# Mutating a minibinder against a YolD-like protein

The surface covered by this 93-residue minibinder belonged to a YolD-like family protein from Niallia. It combined a hydrophobic patch of leucine and methionine, an acidic stretch, and a mixed region of tyrosines and charged side chains.

Target sequence: MIKDRGTKKWTSIMLPELVEELRDAIYEEEYRTDKPIIDEYQQAEFDSLIDYAMEYNYPVEFTTWHDGYVSVAVGHVHYVDAVGKNFRIKLLDKYESLDRVYMSDVIDVKVIEPN

Starting binder: QSLADLSDEELIELLAAAFAGGRINAWLKRKFRHALIERGDEADDPEAFVRRIFEVYEQRYGGPERRRRRLRRFLENLLETLRAYRAARRRQQ

Modelled complex:
Amino acid sequence: MIKDRGTKKWTSIMLPELVEELRDAIYEEEYRTDKPIIDEYQQAEFDSLIDYAMEYNYPVEFTTWHDGYVSVAVGHVHYVDAVGKNFRIKLLDKYESLDRVYMSDVIDVKVIEPN
Amino acid sequence: QSLADLSDEELIELLAAAFAGGRINAWLKRKFRHALIERGDEADDPEAFVRRIFEVYEQRYGGPERRRRRLRRFLENLLETLRAYRAARRRQQ
């Protein structure tokens, strides 16, 4: 059952700029991109970066391509699912959101190191 | 500014419409995720809450299988996050 959120209606108002940002974030099918080709050397570099980040518990920035769309996810890799061929990450948001990054979708990897 | 001001039905409709429209950037996905976690945390049946979103998408929009898969992946991650979040909060109480 979906609960009524009435008390939050008093403290916030959906601003026109949020509506505009929602509209701008929605894309038509024709804006899809082709999947970049990742050669064996680049894949080896990604693997090394992920291993390094996991060893030192540094966040990893994944750039992924899925069904024509590029996305970015930043978080700590806490599990490598070799059977499901994905990385399980914990995002850096306040809810420590869990996400799956599929190995075949990865097109770039960056490790976020402290200064 | 805040999706928290929408009714649950309005939020579900907006999410369904956004995924039906194609690409959703990371900022908007984060905003939806946060608002939905807050709603799902209060729900009697979080799985039913998350399932309702997919039902609205299918009823109002449908679409090619790739868009359905994208929404499904988002909802699976959302539910997993919600379960972990609720469990962590109970341990801290």

All structures and binding outcomes here were computed, not measured. Each mutant was made from the best design so far and compared with it. Residues belong to the binder unless marked as the target's.

## Glu42 to Asp, Arg66 to His and Arg73 to Met

Predicted affinity after these mutations stood below that of the start. Arg66 had paired with target Glu29 and Arg73 with target Asp105, while Glu42 had no lasting contact. Lost salt bridges may have been responsible, but the mutant could not be placed reliably.

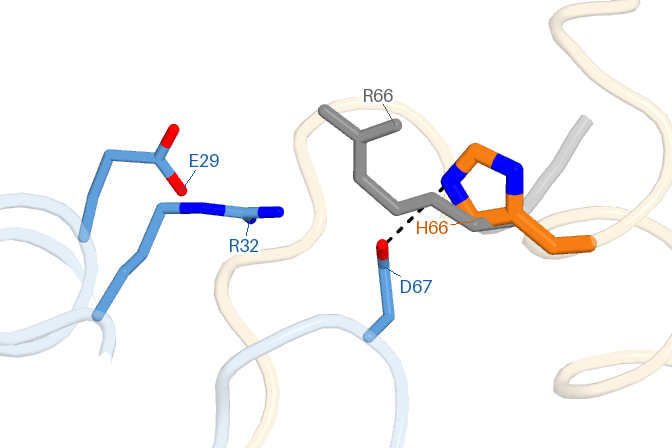
Arg66 to His near target Glu29, Arg32 and Asp67, with the old side chain gray, the new one orange and target residues blue. Throughout, dashed lines are the polar contacts of just the one model drawn; some don't hold up in repeat predictions, and the text doesn't count them.

## Ala18 to Glu

With this mutation, predicted binding suffered. Ala18, in the first helix, had grazed target Leu22 and Ile26. A charge may have been unwelcome beside these hydrophobic residues, although the new pose was uncertain.

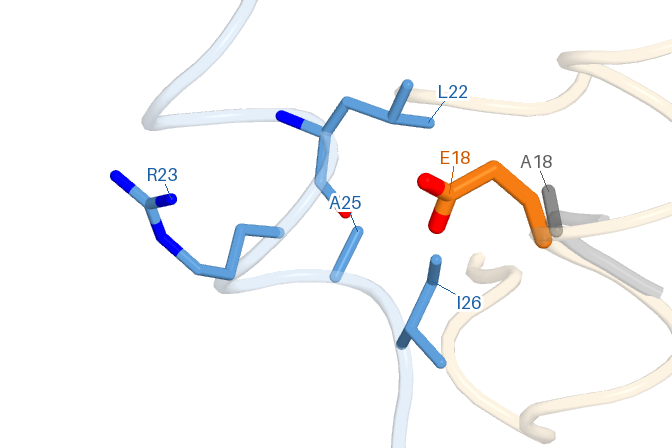
Ala18 to Glu, laid onto the earlier pose, near target Leu22, Arg23, Ala25 and Ile26.

## Tyr85 to Arg

This mutant likely ranked above the start as a binder and was carried forward. Tyr85, in the fourth helix, had rested against target Tyr95. Arginine kept that packing and added a hydrogen bond to the same residue's backbone, a plausible source of the gain, though the pose also shifted.

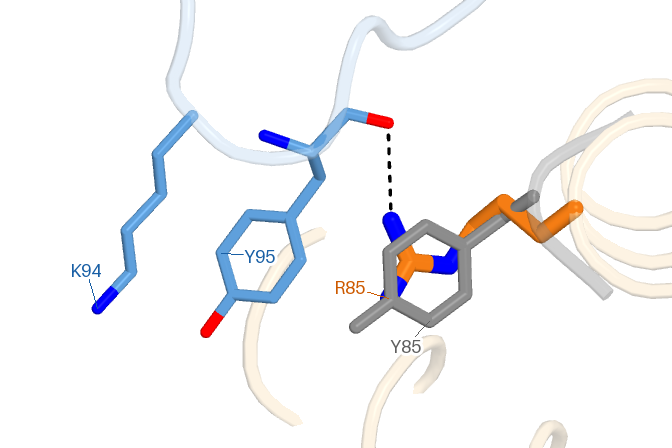
Tyr85 to Arg near target Lys94 and Tyr95, with the old binder laid onto the new pose.

## Glu9 to Ala, Ala18 to Gln and Glu80 to Ile

Scoring this trio suggested far poorer binding. Only Glu80 had held steady contacts, including salt bridges to target Arg88 and Arg100. Isoleucine cannot make those, but with combined mutations and no dependable pose, the cause remained open.

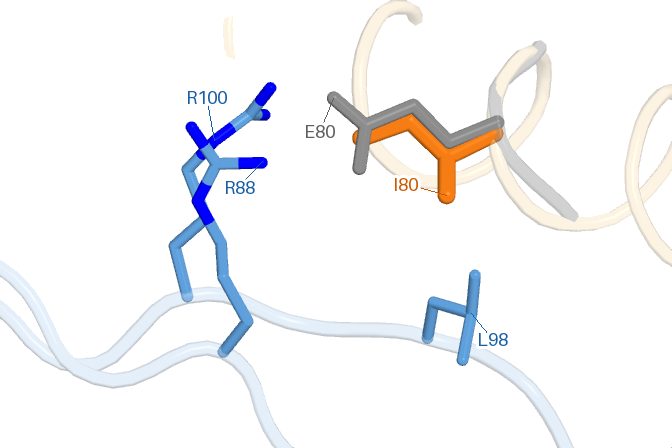
Glu80 to Ile, laid onto the earlier pose, near target Arg88, Leu98 and Arg100.

## Ile37 to Leu and Gln59 to Phe

Computed affinity after this pair fell far below that of the best design so far. Ile37, in the second helix, had leaned on target Tyr95, whereas Gln59 had no regular partner. No trustworthy pose emerged to show which change mattered.

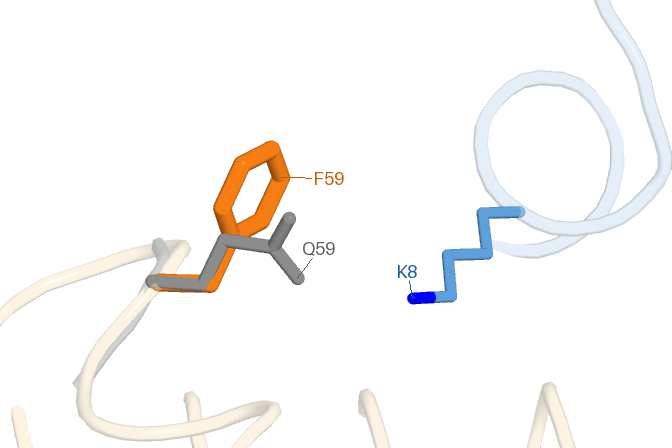
Gln59 to Phe, laid onto the earlier pose, near target Lys8.

## Glu80 to Asp

On shortening this side chain, predicted binding improved greatly, and the mutation was kept. Aspartate retained the contacts with target Leu98 and Arg100 but not Arg88. One helical turn away, Glu76 gained packing against target Arg100 and a hydrogen bond to target Tyr102, suggesting that the shorter acid let its neighbour engage.

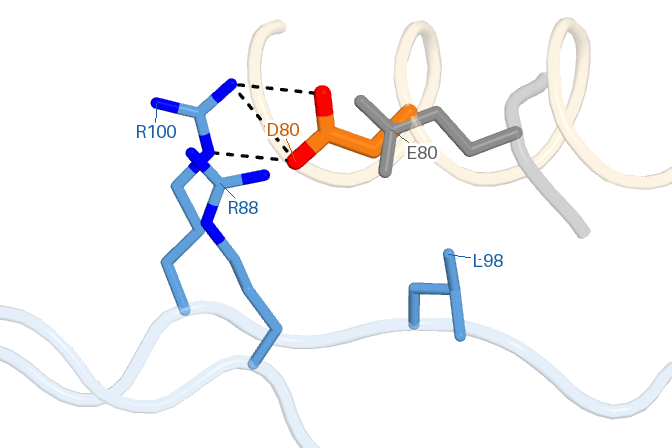
Glu80 to Asp near target Arg88, Leu98 and Arg100.

## Gly22 to His

With histidine here, the binder likely ranked below the best design so far. The loop glycine had brushed target Ile26 and Glu29. Histidine found no stable partner, and Arg67 lost its salt bridge to target Glu29, perhaps because the added bulk disturbed the local fit.

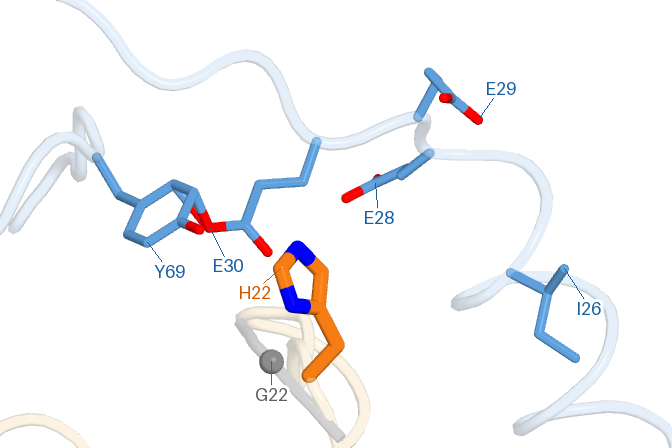
Gly22 to His near target Ile26, Glu28, Glu29, Glu30 and Tyr69.

## Gly21 to Arg and Arg66 to His

Scoring these mutations suggested better binding, and both were carried forward. Position 21 gave up a faint contact with target Ile26. His66 kept the packing against target Arg32 and Asp67, added target Tyr69 and hydrogen-bonded to target Glu29. Removing a positive charge beside target Arg32 may have helped, but neither mutation was tested alone.

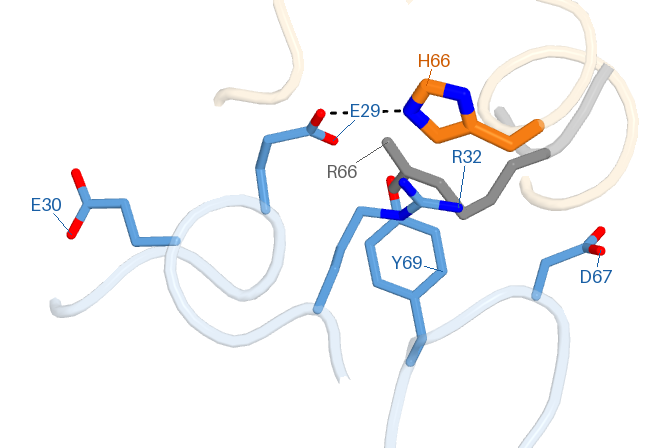
Arg66 to His near target Glu29, Glu30, Arg32, Asp67 and Tyr69.

## Arg60 to Gln

Modelled affinity after this mutation stood below that of the best design so far. Arg60, in the third helix, had made no persistent contact, and glutamine only skimmed target Lys3 and Gly6. The contacts did not explain the decline.

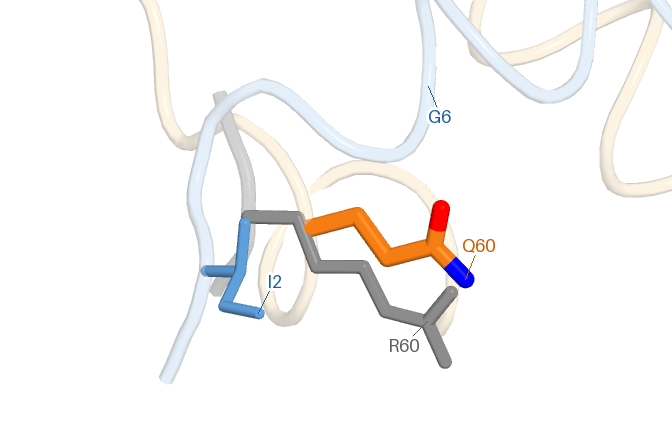
Arg60 to Gln near target Ile2 and Gly6.

## Arg70 to His

Here predicted binding suffered badly. Arg70 had formed a salt bridge with target Glu28 and lain against target Tyr69. Histidine held neither, probably because it is shorter and mostly uncharged.

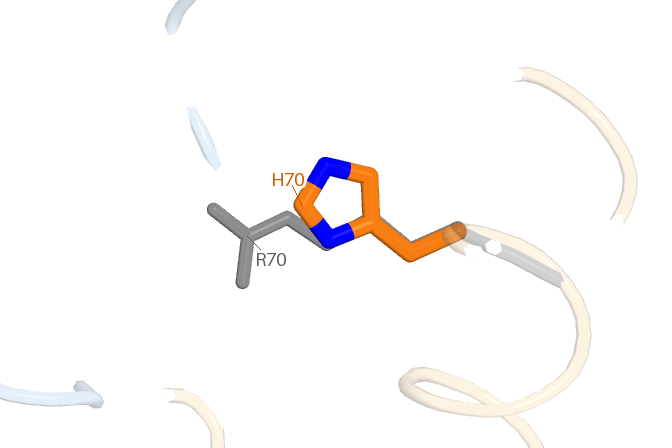
Arg70 to His, with the old binder laid onto the new pose.

## Asn25 to Tyr

This mutant was expected to bind far less well than the best design so far. The loop asparagine had nestled against target Ala25, while tyrosine packed against and hydrogen-bonded to target Glu28. Despite the new bond, the ring may have been too large for this site.

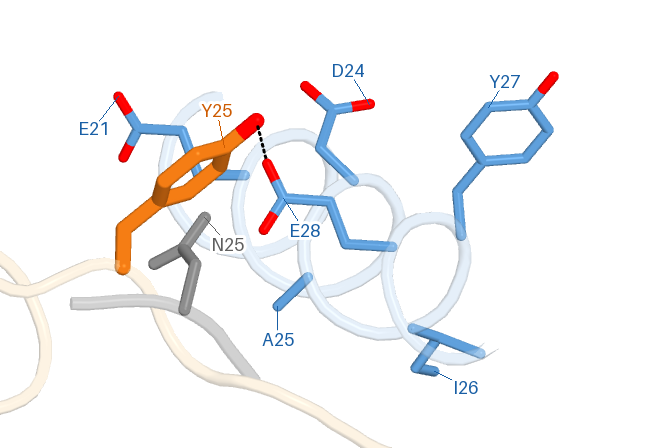
Asn25 to Tyr near target Glu21 and Asp24 through Glu28.

## His34 to Gln

The calculations suggested essentially unchanged binding, so histidine stayed. Glutamine preserved the packing against target Tyr95 but dropped the hydrogen bond to target Asp93, which therefore seemed dispensable or was offset by a new one from Arg70 to target Ser71.

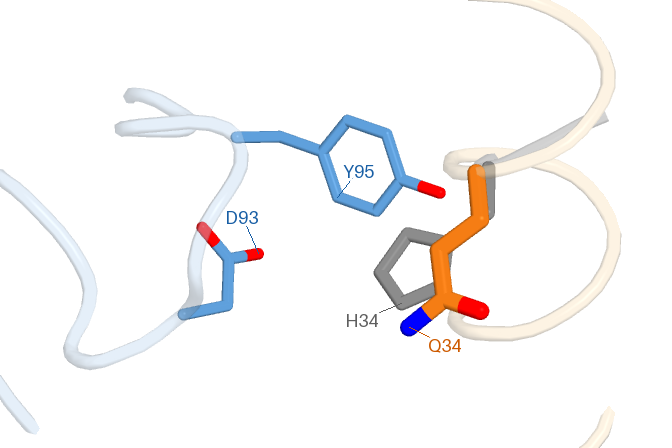
His34 to Gln near target Asp93 and Tyr95.

## Asp80 to Glu

Predicted affinity after this reversal stood far below that of the best design so far. Both acids contacted target Leu98 and Arg100, but with glutamate, Glu76 lost its hold on target Arg100 and Tyr102. This supported the inference that length at position 80 acted through a neighbour.

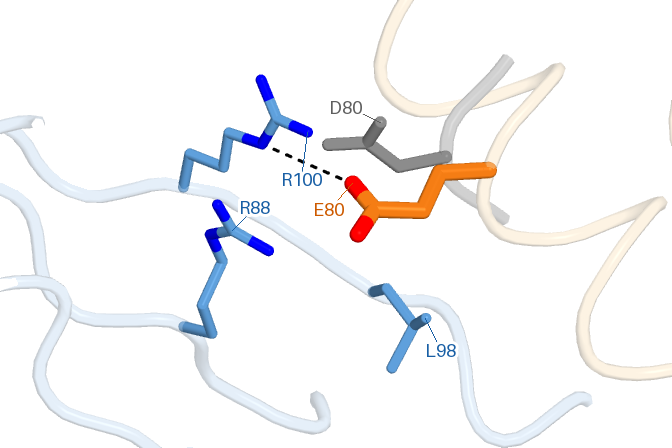
Asp80 to Glu near target Arg88, Leu98 and Arg100.

## Leu6 to Lys, Arg21 to His and His66 to Arg

With this combination, modelled binding improved, and all three mutations were kept. Leu6 had only grazed target Trp10, whereas Lys6 formed a salt bridge with target Glu17. His21 lightly touched target Trp10, where Arg21 had lacked a partner. Arg66 turned a hydrogen bond with target Glu29 into a salt bridge, again approaching target Arg32. The new charge pairs may have outweighed that repulsion, though their shares could not be separated.

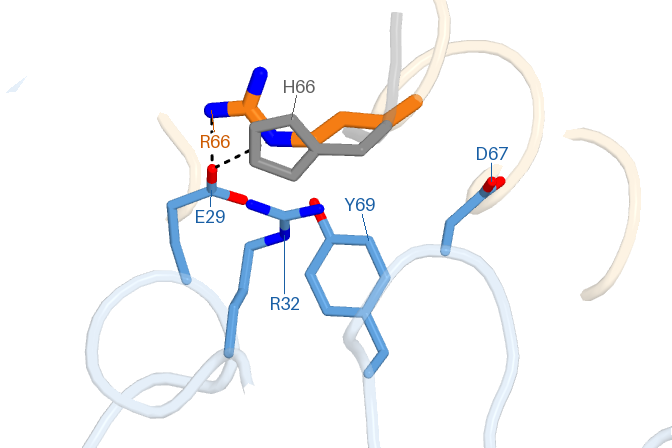
His66 to Arg near target Glu29, Arg32, Asp67 and Tyr69.

## Asn25 to Arg

With arginine here, the binder likely ranked far below the best design so far. Packing against target Tyr27 gave way to salt bridges with target Glu21 and Asp24. However, the pose shifted, parting Lys6 from target Glu17 and breaking the backbone hydrogen bond between Ile24 and target Glu28. As with tyrosine, a large side chain seemed to fit poorly.

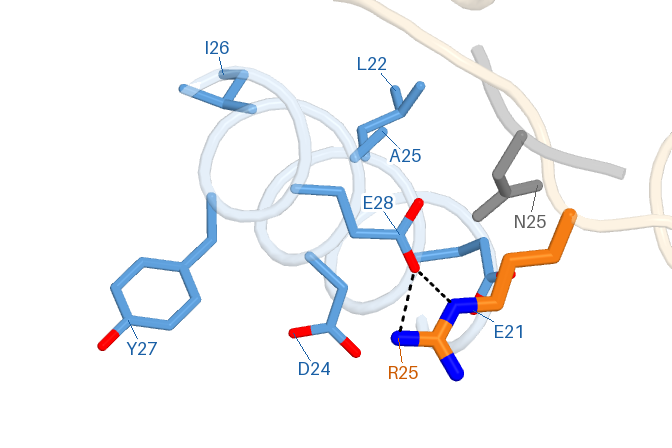
Asn25 to Arg near target Glu21, Leu22 and Asp24 through Glu28.

## Lys6 to His

Scoring this mutation suggested about the same binding, and lysine remained. The salt bridge to target Glu17 became a hydrogen bond, so a polar contact apparently sufficed.

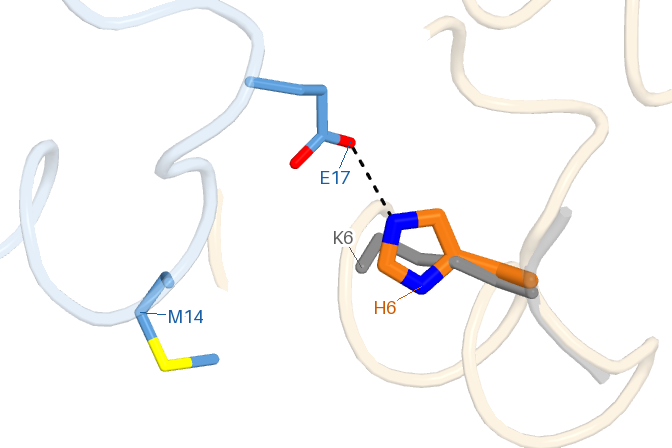
Lys6 to His near target Met14 and Glu17.

## Tyr57 to Phe, Arg66 to His and Arg67 to Leu

Computed affinity after these mutations lay below that of the best design so far. Both arginines had formed salt bridges with target Glu29; His66 offered it a hydrogen bond, and Leu67 scarcely reached it. Neither residue at position 57 engaged the target. Lost charge pairing was a plausible cause, though His66 had earlier been part of an improvement.

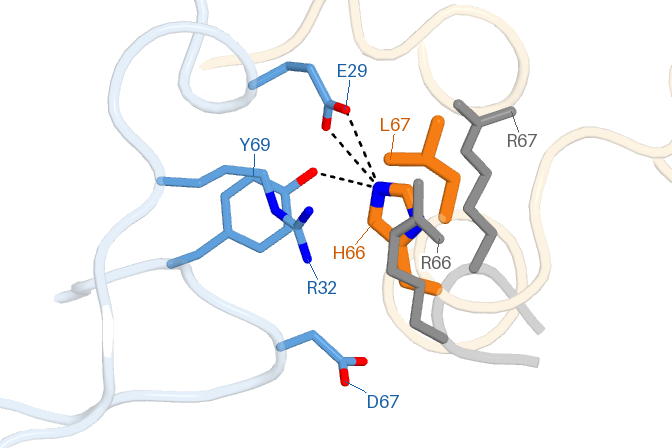
Arg66 to His and Arg67 to Leu near target Glu29, Arg32, Asp67 and Tyr69.

## His21 to Gly and Asn77 to Ser

With these smaller residues, predicted binding suffered. Ser77 kept the hydrogen bond to target Asp99 but lost the packing there and the bond to the backbone of target Arg100, perhaps for lack of reach. Gly21 lost the light contact with target Trp10, so either mutation could have contributed.

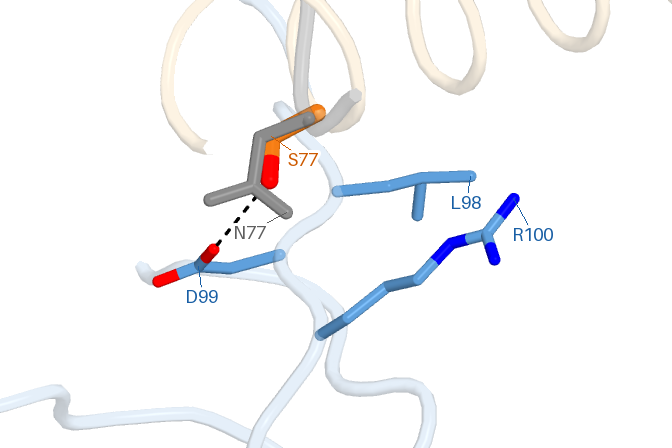
Asn77 to Ser near target Leu98, Asp99 and Arg100.

## Arg66 to Ile and Thr81 to Asn

This mutant likely ranked far below the best design so far as a binder. Isoleucine still lay against target Asp67 and Tyr69 but could not pair with target Glu29. Asn81 preserved threonine's contacts with target Ser97 and Leu98, which pointed tentatively to position 66.

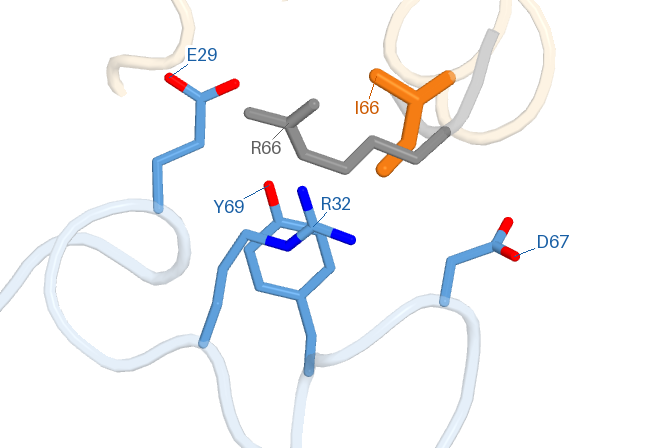
Arg66 to Ile near target Glu29, Arg32, Asp67 and Tyr69.

## The final design and what the target wanted

The best design overall carried Leu6 to Lys, Gly21 to His, Glu80 to Asp and Tyr85 to Arg, with Arg66 restored. It was predicted to bind far better than the start, through a confidently modelled interface.

Final binder: QSLADKSDEELIELLAAAFAHGRINAWLKRKFRHALIERGDEADDPEAFVRRIFEVYEQRYGGPERRRRRLRRFLENLLDTLRARRAARRRQQ

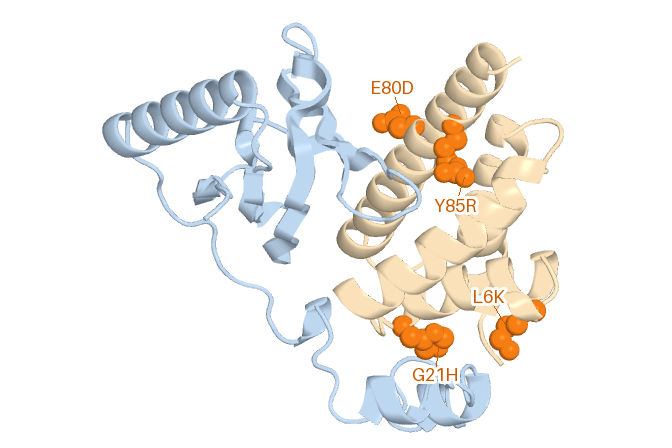
The final complex, with the target pale blue, the binder pale orange and side chains that differ from the start as orange spheres.

The predictions favored a fourth helix that matched the target's charges. Arginines at 66, 67, 69, 70 and 73 faced target Glu28, Glu29, Asp67 and Asp105, while Glu76 and Asp80 met target Arg100. Single mutations gave the clearest support to arginine at 70 and 85 and the shorter acid at 80. The polar Asn77 and Thr81 added hydrogen bonds to the target's backbone.

Elsewhere, the favored design covered the hydrophobic patch with Leu3, Leu14, Trp27 and Leu28, none of which was varied, and set Ile37 against target Tyr95. Position 6 accepted lysine or histidine, and position 34 histidine or glutamine.

The predictions argued against large residues at loop positions 22 and 25, an acid at 18, and combinations that replaced interface charges with hydrophobic side chains. They favored preserving the surrounding contacts over adding a salt bridge at their expense.